The target is a HicB family antitoxin from a type II toxin-antitoxin system of Peptostreptococcus, possibly just one domain of it.

Target sequence: MLNTPYAIAIKEVEGKYHVHIPDFDIATQVDDVDQAIKMGKHMTQIMMAHYREEGKNLPEPFSTDIKVGDYDAVFSI

Starting nanobody: QVQLAESGGGLVQPGGSLRLSCSASGGTSLPDYVGWYRQAPGKQRELVASIFDVTRVYTNYADSVKGRFTISRDNVEKRVYLEMNNLKPEDTAVYYCNAKDPDGEYWGQGTQVTVSS

Co-folded model of the target and the binder:
């Protein structure tokens, strides 16, 4: 399956995992790294479905504005 | 293992109102995505309204229900509501609750809404 163009960025702070998807401007926090990865994928998929359900074009990705050094992991699905 | 149960369907006259409820059980929290879909006989299931609650709340409504239907959620009671006002015969359908979380997608068994003069 081809990866989406939308970055999922994760940062650990004091045992919590902040999950950010900048192209959709959404974020959350979970206690476990495996859950952070799952949540990032889930949120990306839901936001993509949200646009399709509204009949809107998916947003143009701007992940190149993300400074990878601000995060512990950056990936896409 | 989230399990969903719909309630609040019934028979109502045109112009009337109903409030559907979707209860989630079997999980620690209400899934962050919940949608109401409906299916009339001979038609494809269609999205009516959805709510996605993470950092902020995102809602969607089908054009045919905007201004008449309102989706909301109660994280404490683990319920999602669809308030349906100014009901029309074309709103007649089975209404399904759908939920999604990182572990899966879940559907209720549906509740019948009939709008008949």
């Amino acid at each position: 399956m081809l990866n989406t163009p939308y970055a999922i960025a994760i940062k650990e702070v004091e045992g919590k995992y902040h999950v950010h998807i900048p192209d959709f401007d959404i974020a959350t926090q979970v206690d476990d790294v495996d859950q952070a990865i799952k949540m990032g994928k889930h949120m990306t998929q839901i936001m993509m479905a949200h646009y399709r359900e509204e009949g809107k074009n998916l947003p143009e990705p701007f992940s190149t504005d993300i400074k990878v050094g601000d995060y512990d992991a950056v990936f896409s699905i | 293992q989230v399990q969903l149960a719909e309630s609040g369907g019934g028979l109502v006259q045109p112009g009337g109102s109903l409030r559907l409820s979707c209860s989630a059980s079997g999980g620690t929290s209400l899934p962050d995505y919940v949608g109401w879909y409906r299916q009339a006989p001979g038609k494809q299931r269609e999205l009516v309204a959805s709510i996605f609650d993470v950092t902020r709340v995102y809602t969607n409504y089908a054009d045919s229900v905007k201004g008449r239907f309102t989706i909301s959620r109660d994280n404490v009671e683990k319920r999602v509501y669809l308030e349906m006002n100014n009901l029309k015969p074309e709103d007649t359908a089975v209404y399904y609750c759908n939920a999604k979380d990182p572990d899966g997608e879940y559907w209720g068994q549906g509740t019948q809404v009939t709008v008949s003069s």

The target site combined a strand, D25 to T28, and neighbouring F24 with a helical face running from K38 to E54. Hydrophobic M43, I46 and M47 lay in the middle of that face, between H42 and H50. In the starting binder, CDR2 covered this middle and reached the strand, CDR1 and CDR3 met around target H42, and the framework touched the end near target E53.

Numbering is sequential along each chain and follows no antibody scheme, and all edits were to the binder. Every structure and outcome here was computed, with no affinity measurement behind it.

## Mutant 1: F52I

F52I replaced a CDR2 phenylalanine that lay against target M43, I46 and M47. Predicted binding was stronger, and the edit was kept. I52 contacted target I46 and H50, while binder T55 settled against target I26. Binder S50 and R56 also gained hydrogen bonds, to target E53 and the D25 backbone respectively. The smaller side chain probably let the whole loop seat more closely.

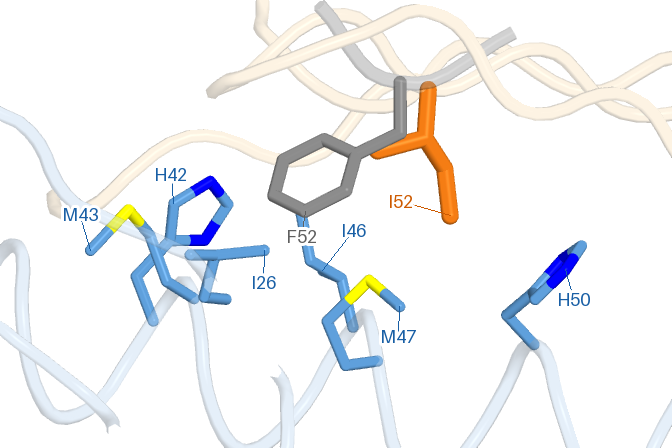
F52I, with the old side chain gray, the new one orange, and target residues including M43, I46, M47 and H50 blue. Each close-up shows one of several predicted models, with close polar atoms joined by dashes; the text counts only contacts that most of the models share.

## Mutant 2: Y33L, T55D, D101E

Y33L replaced a CDR1 tyrosine that touched target I46 and hydrogen-bonded to E53. T55D changed a CDR2 threonine that met target I26 and bonded to the A27 backbone, and D101E lengthened a CDR3 residue that grazed target H42. The mutant scored far below the best design so far, with no reliable placement on the target. Losing the tyrosine's hydrogen bond may have mattered, but the edits could not be separated.

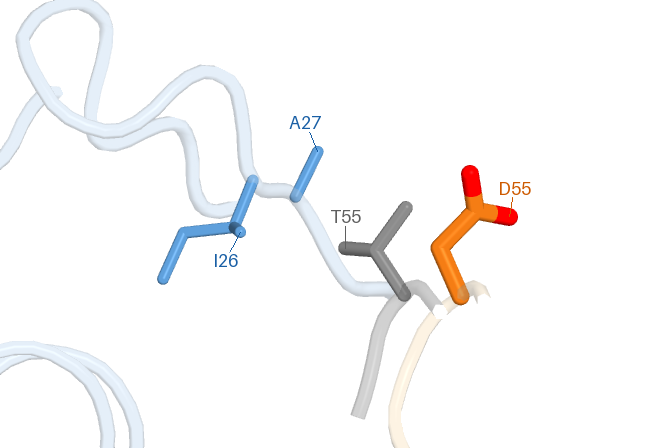
T55D, overlaid on the earlier design's pose, beside target I26 and A27.

## Mutant 3: T55V

T55V swapped a hydroxyl for a methyl in the threonine that bonded to the backbone of target A27. This was a much poorer predicted binder, and its orientation was uncertain. Valine has nearly the shape of threonine, so the likely loss was a polar group able to pair with the target strand.

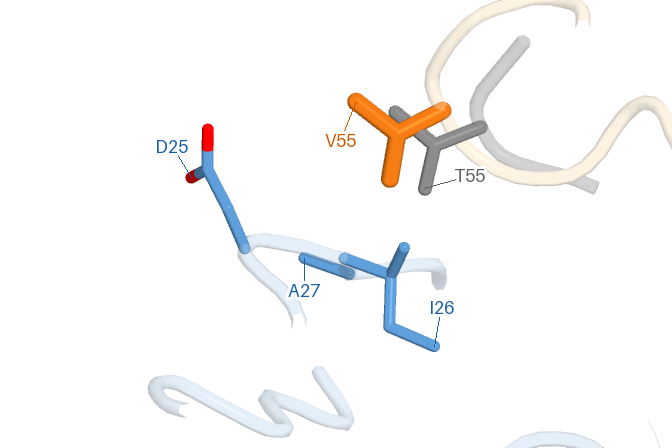
T55V next to target D25, I26 and A27.

## Mutant 4: T55R, D101I

T55R put a long, positive side chain in place of the threonine at target I26 and A27, and D101I made the residue skimming target H42 hydrophobic. The pair came out far behind in the prediction, without a well-defined complex. Arginine may have been too long to fit against the strand, though D101I could also have contributed.

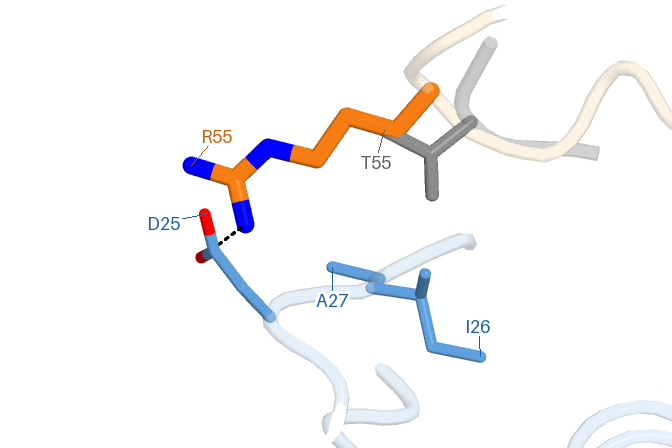
T55R alongside the target strand from D25 to A27.

## Mutant 5: T55N, Y58F, K100R

T55N gave the strand-contacting position an amide. Y58F removed the hydroxyl from a CDR2 ring resting on target M47 and H50, and K100R changed a CDR3 lysine that only brushed target H42. This mutant scored above the best design so far, and all three edits went forward.

N55 kept the backbone hydrogen bond and lay against both target I26 and A27, F58 added target I26 to its contacts, and R100 formed a salt bridge with target E53. That glutamate also gained a hydrogen bond from binder Y37 and packing from Y33, while binder I52 reached target M47. The gain could have come from hydrophobic packing, the polar contacts or both.

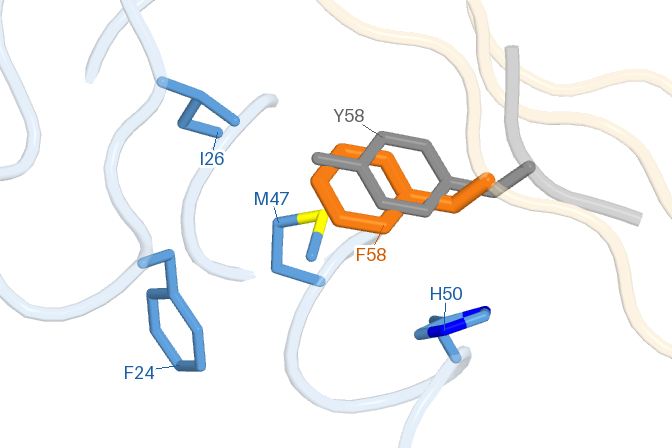
Y58F among target F24, I26, M47 and H50.

## Mutant 6: I52Y, P102D

I52Y enlarged the side chain nestled against target I46, M47 and H50, and P102D replaced a CDR3 proline lying on target K38, M39 and H42. Predicted binding was far weaker, and no dependable arrangement emerged. Tyrosine may have crowded the helix, and aspartate would have supplied neither proline's nonpolar surface nor its rigidity.

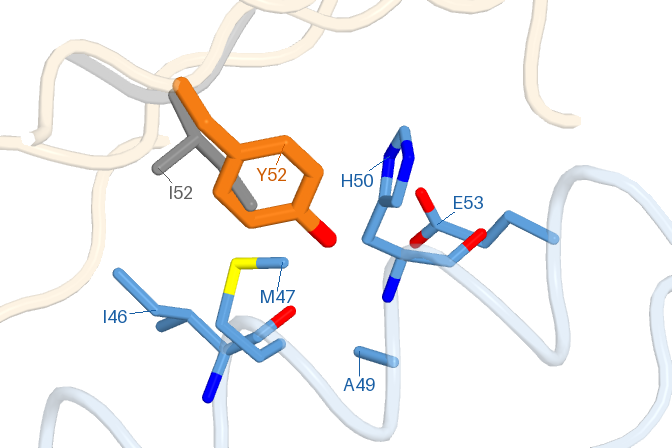
I52Y, superimposed on the earlier design's pose, near target I46, M47, H50 and E53.

## Mutant 7: D32H, F58Y, P102S

D32H changed a CDR1 aspartate hydrogen-bonded to target H42. F58Y restored the hydroxyl on the ring at target I26, M47 and H50, and P102S removed the proline from target K38, M39 and H42. The combination fell far behind in the prediction and could not be placed with confidence. A looser CDR3 was one plausible cause, though no edit was isolated.

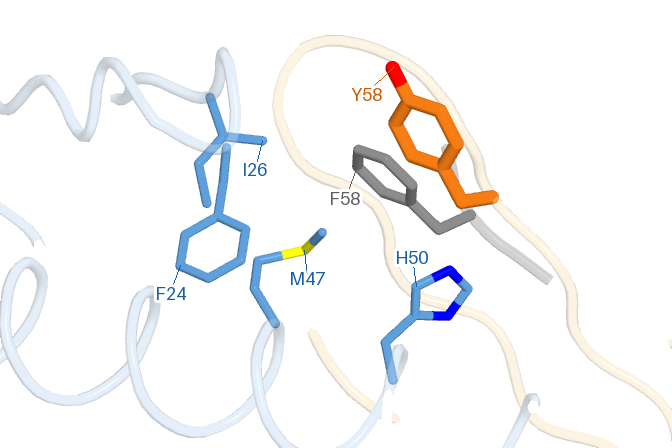
F58Y, laid onto the earlier design's pose, with target F24, I26, M47 and H50.

## Mutant 8: D32N, D53Y

D32N neutralized the aspartate bonded to target H42, and D53Y replaced a CDR2 aspartate with no consistent target contact. The result was a better predicted binder and became the best design so far. N32 held the same contacts with H42, Y53 found no steady partner, and binder R100 lost its salt bridge to target E53. The contacts therefore did not explain the gain. Removing negative charge may have helped against a target that is acidic overall.

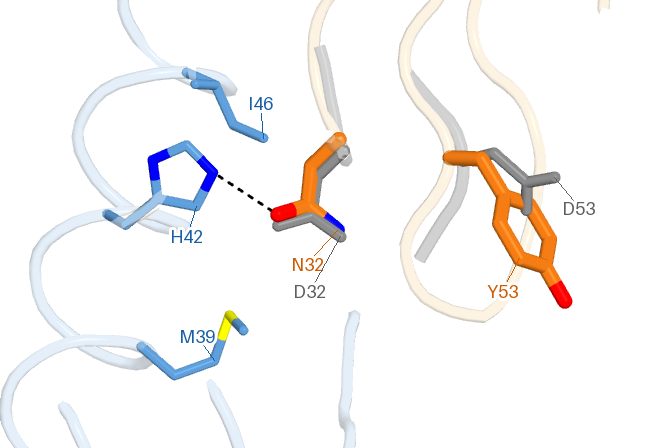
D32N and D53Y, shown with target M39, H42 and I46.

## Mutant 9: Y33I, R100Y

Y33I removed the ring that lay on target I46 and E53 and hydrogen-bonded to the latter. R100Y replaced an arginine now only lightly touching target H42, A49 and E53. The mutant scored far below the best design so far and had no trustworthy pose. As in mutant 2, an aliphatic residue at 33 could not supply the tyrosine's hydrogen bond, but losing the arginine may have mattered too.

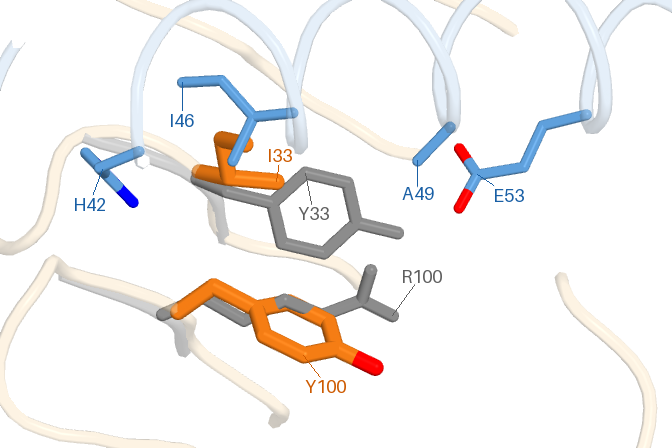
Y33I and R100Y, overlaid on the earlier design's pose, by target H42, I46, A49 and E53.

## Mutant 10: V54I

V54I added one carbon to a CDR2 valine resting on target M43. Predicted binding was essentially unchanged, and the valine stayed. I54 reached target I26 and I46 as well as M43, so there appeared to be room for it, but the extra contact brought no clear benefit.

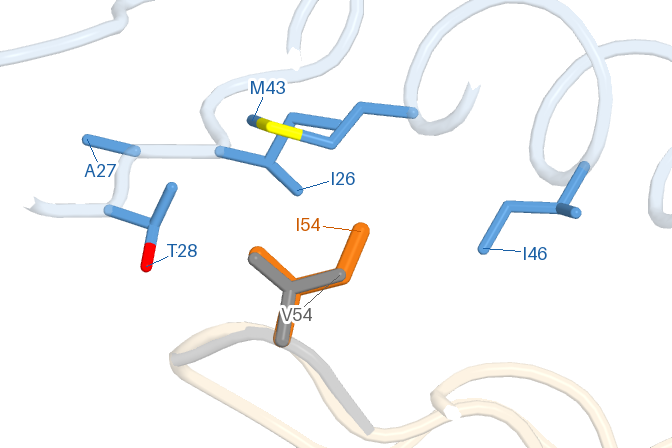
V54I with target I26, A27, T28, M43 and I46.

## Mutant 11: R100N

R100N shortened and neutralized the arginine at the fringe of target H42, A49 and E53. It made a far poorer predicted binder. N100 retained only a glancing contact with H42, a change too small to account for the drop. An effect on charge or CDR3 shape was possible.

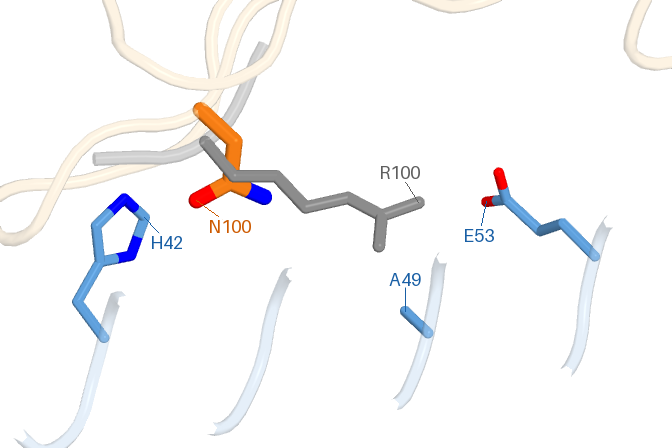
R100N near target H42, A49 and E53.

## Mutant 12: N55D, F58Y

N55D put a charge on the residue at target I26 and A27, and F58Y added a hydroxyl to the ring on target I26, M47 and H50. The mutant came out about level in the prediction and was not adopted. D55 preserved the strand contacts, including the hydrogen bond, whereas Y58 lost I26 and several nearby contacts shifted. Position 55 thus seemed to accept different short polar residues, and F58Y looked less likely to explain mutant 7.

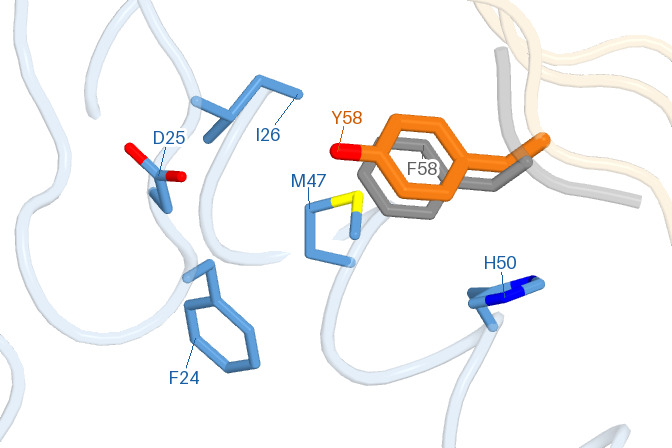
F58Y beside target F24, D25, I26, M47 and H50.

## Mutant 13: V54T, T59Q, P102F

V54T made the valine on target M43 polar, T59Q changed a CDR2 residue grazing target H50 and E54, and P102F replaced the proline on target K38, M39 and H42. Predicted binding was much weaker. T54 still met M43, Q59 had no lasting contact, and F102 kept the proline's partners while adding target Q35.

Binder N55 gained a backbone hydrogen bond to target A27, but Y33 lost its hold on target E53, and N60 lost its bond to the target H50 backbone. Bulk at one end of the helix may have disturbed the fit at the other, although the CDR2 edits could also have done so.

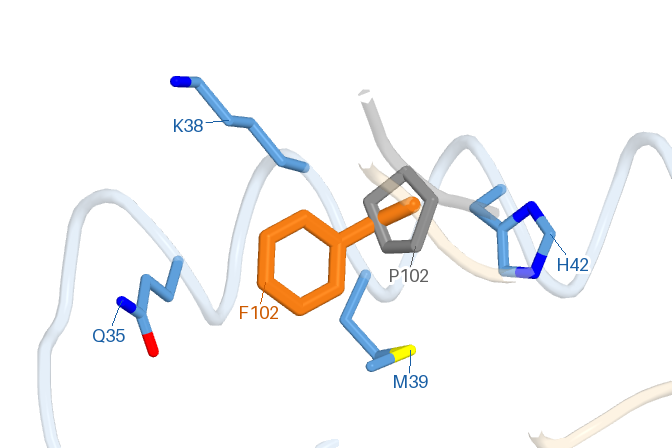
P102F against target Q35, K38, M39 and H42.

## Mutant 14: F58A, D101R

F58A removed the ring spanning target I26, M47 and H50, while D101R reversed the charge of a residue whose backbone now hydrogen-bonded to target H42. This pair scored far below the best design so far, leaving the binding mode unresolved. Alanine probably left a gap between the target's strand and helix, though the arginine's share was unknown.

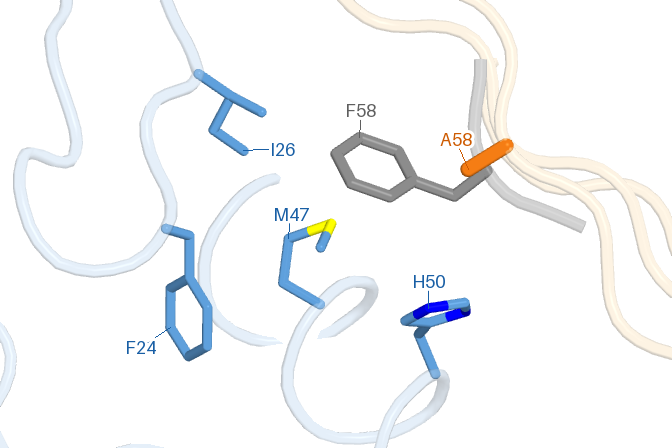
F58A, superimposed on the earlier design's pose, among target F24, I26, M47 and H50.

## Mutant 15: R100K, D103Y

R100K returned the arginine skirting target H42, A49 and E53 to lysine, and D103Y replaced the CDR3 aspartate salt-bridged to target K38. The mutant came out behind in the prediction. K100 only brushed H42, and Y103 lay against K38 without pairing with its charge. The lost salt bridge was a likely cause, but was not tested alone.

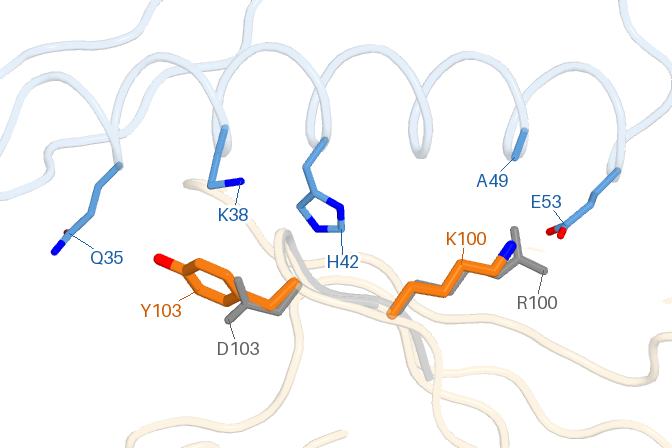
D103Y and R100K with target Q35, K38, H42, A49 and E53.

## Mutant 16: N32I

N32I put a hydrophobic side chain where asparagine had touched and hydrogen-bonded to target H42. Predicted binding was weaker. I32 contacted target H42 and I46 but made no hydrogen bond. Binder V54 and R56 gained packing on the target strand, while Y33, S50 and N60 lost contacts around target E53 and H50. The added packing apparently did not repay these losses.

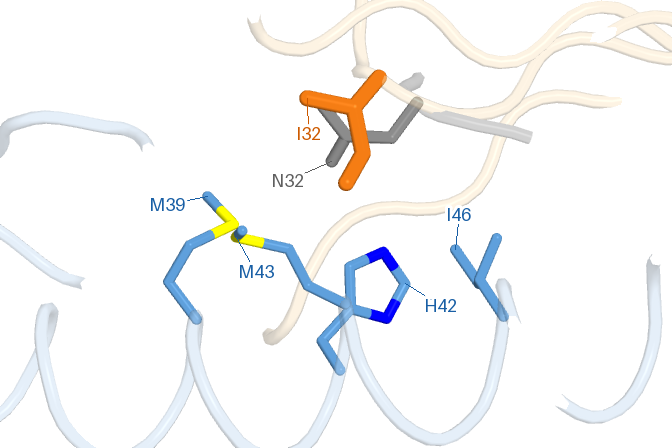
N32I beside target M39, H42, M43 and I46.

## Mutant 17: D101M, P102R

D101M changed the residue bonded through its backbone to target H42, and P102R replaced the adjacent proline on target K38, M39 and H42. Together they gave a much poorer predicted binder with no convincing pose. Losing the proline and making the loop more positive near K38 could both have been costly.

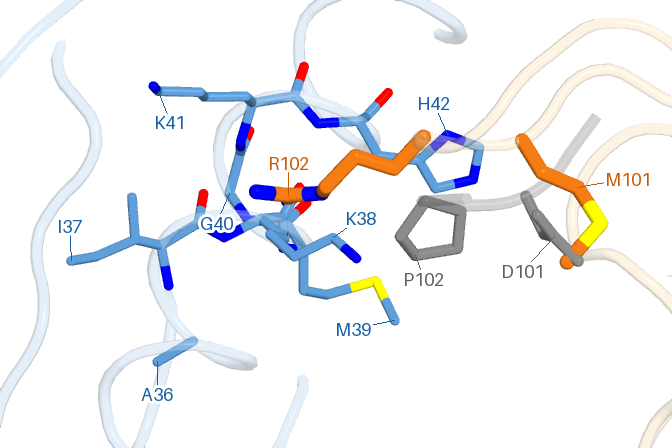
P102R and D101M, laid onto the earlier design's pose, along target A36 to H42.

## Mutant 18: R56Y, P102W

R56Y replaced a CDR2 arginine that hydrogen-bonded to the backbone of target F24 and D25 and formed a salt bridge with D25. P102W put a large ring in the proline's place on target K38, M39 and H42. The mutant came out far behind in the prediction, its placement uncertain. Tyrosine could not reproduce the salt bridge and tryptophan may have been too bulky, so both edges of the interface may have suffered.

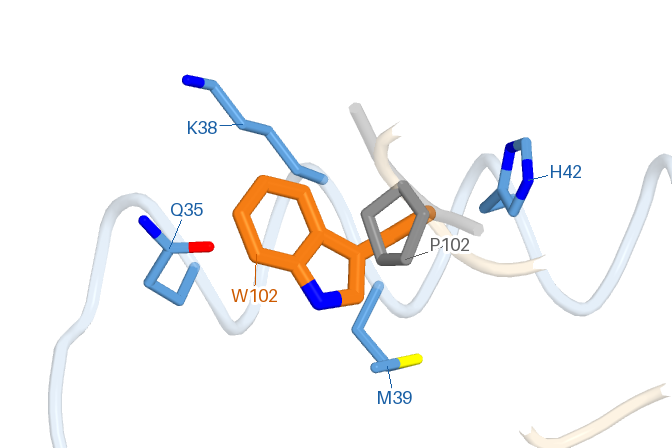
P102W near target Q35, K38, M39 and H42.

## Mutant 19: P102D

P102D changed only the proline lying on target K38, M39 and H42. Predicted binding was far weaker, and no reliable complex emerged. This edit alone could therefore have accounted for mutant 6. Even with a target lysine nearby, a negative charge seemed no substitute for proline's compact ring and constrained backbone.

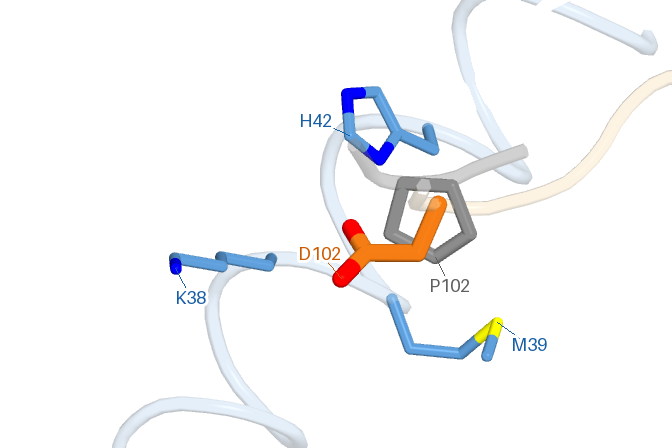
P102D with target K38, M39 and H42.

## The overall best design

Mutant 8 was the overall best, carrying D32N, F52I, D53Y, T55N, Y58F and K100R. Its predicted binding was far stronger than that of the starting nanobody, and its interface was modelled with moderate confidence.

Final sequence: QVQLAESGGGLVQPGGSLRLSCSASGGTSLPNYVGWYRQAPGKQRELVASIIYVNRVFTNYADSVKGRFTISRDNVEKRVYLEMNNLKPEDTAVYYCNARDPDGEYWGQGTQVTVSS

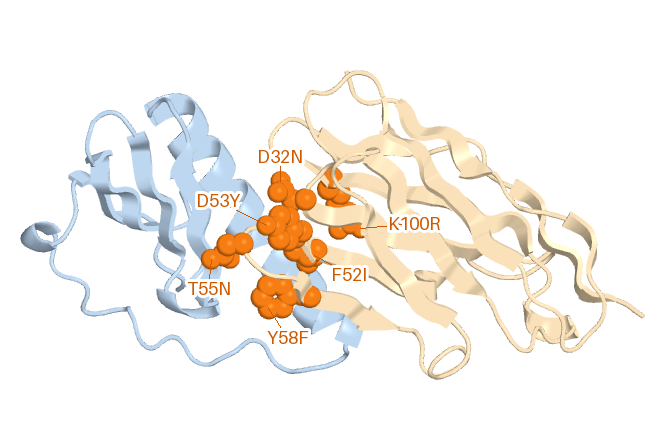
The whole final complex, with the target pale blue, the binder pale orange and side chains that differ from the start as orange spheres.

## What this target wants

At the centre, the predictions favored hydrophobic side chains of suitable size over target I26, M43, I46, M47 and H50. In the binder, that meant isoleucine over phenylalanine at 52, valine or isoleucine at 54, and probably an aromatic ring at 58. Along the target strand, they favored a short polar residue at binder 55 to hydrogen-bond with A27, with binder R56 pairing with target D25.

On the helix, the preferred arrangement had a hydrogen-bonding residue at binder 32 facing target H42, binder Y33, S50 and N60 around target H50 and E53, and binder D103 opposite target K38. Proline was favored at 102, where every mutant with a replacement fell far behind, although only aspartate was tested alone. Arginine at 100 was strongly preferred to asparagine despite its sparse contacts.

The predictions argued against trading hydrogen bonds at 32 or 55 for hydrophobic surface, and against assuming that a larger side chain helps simply because it touches more of the target.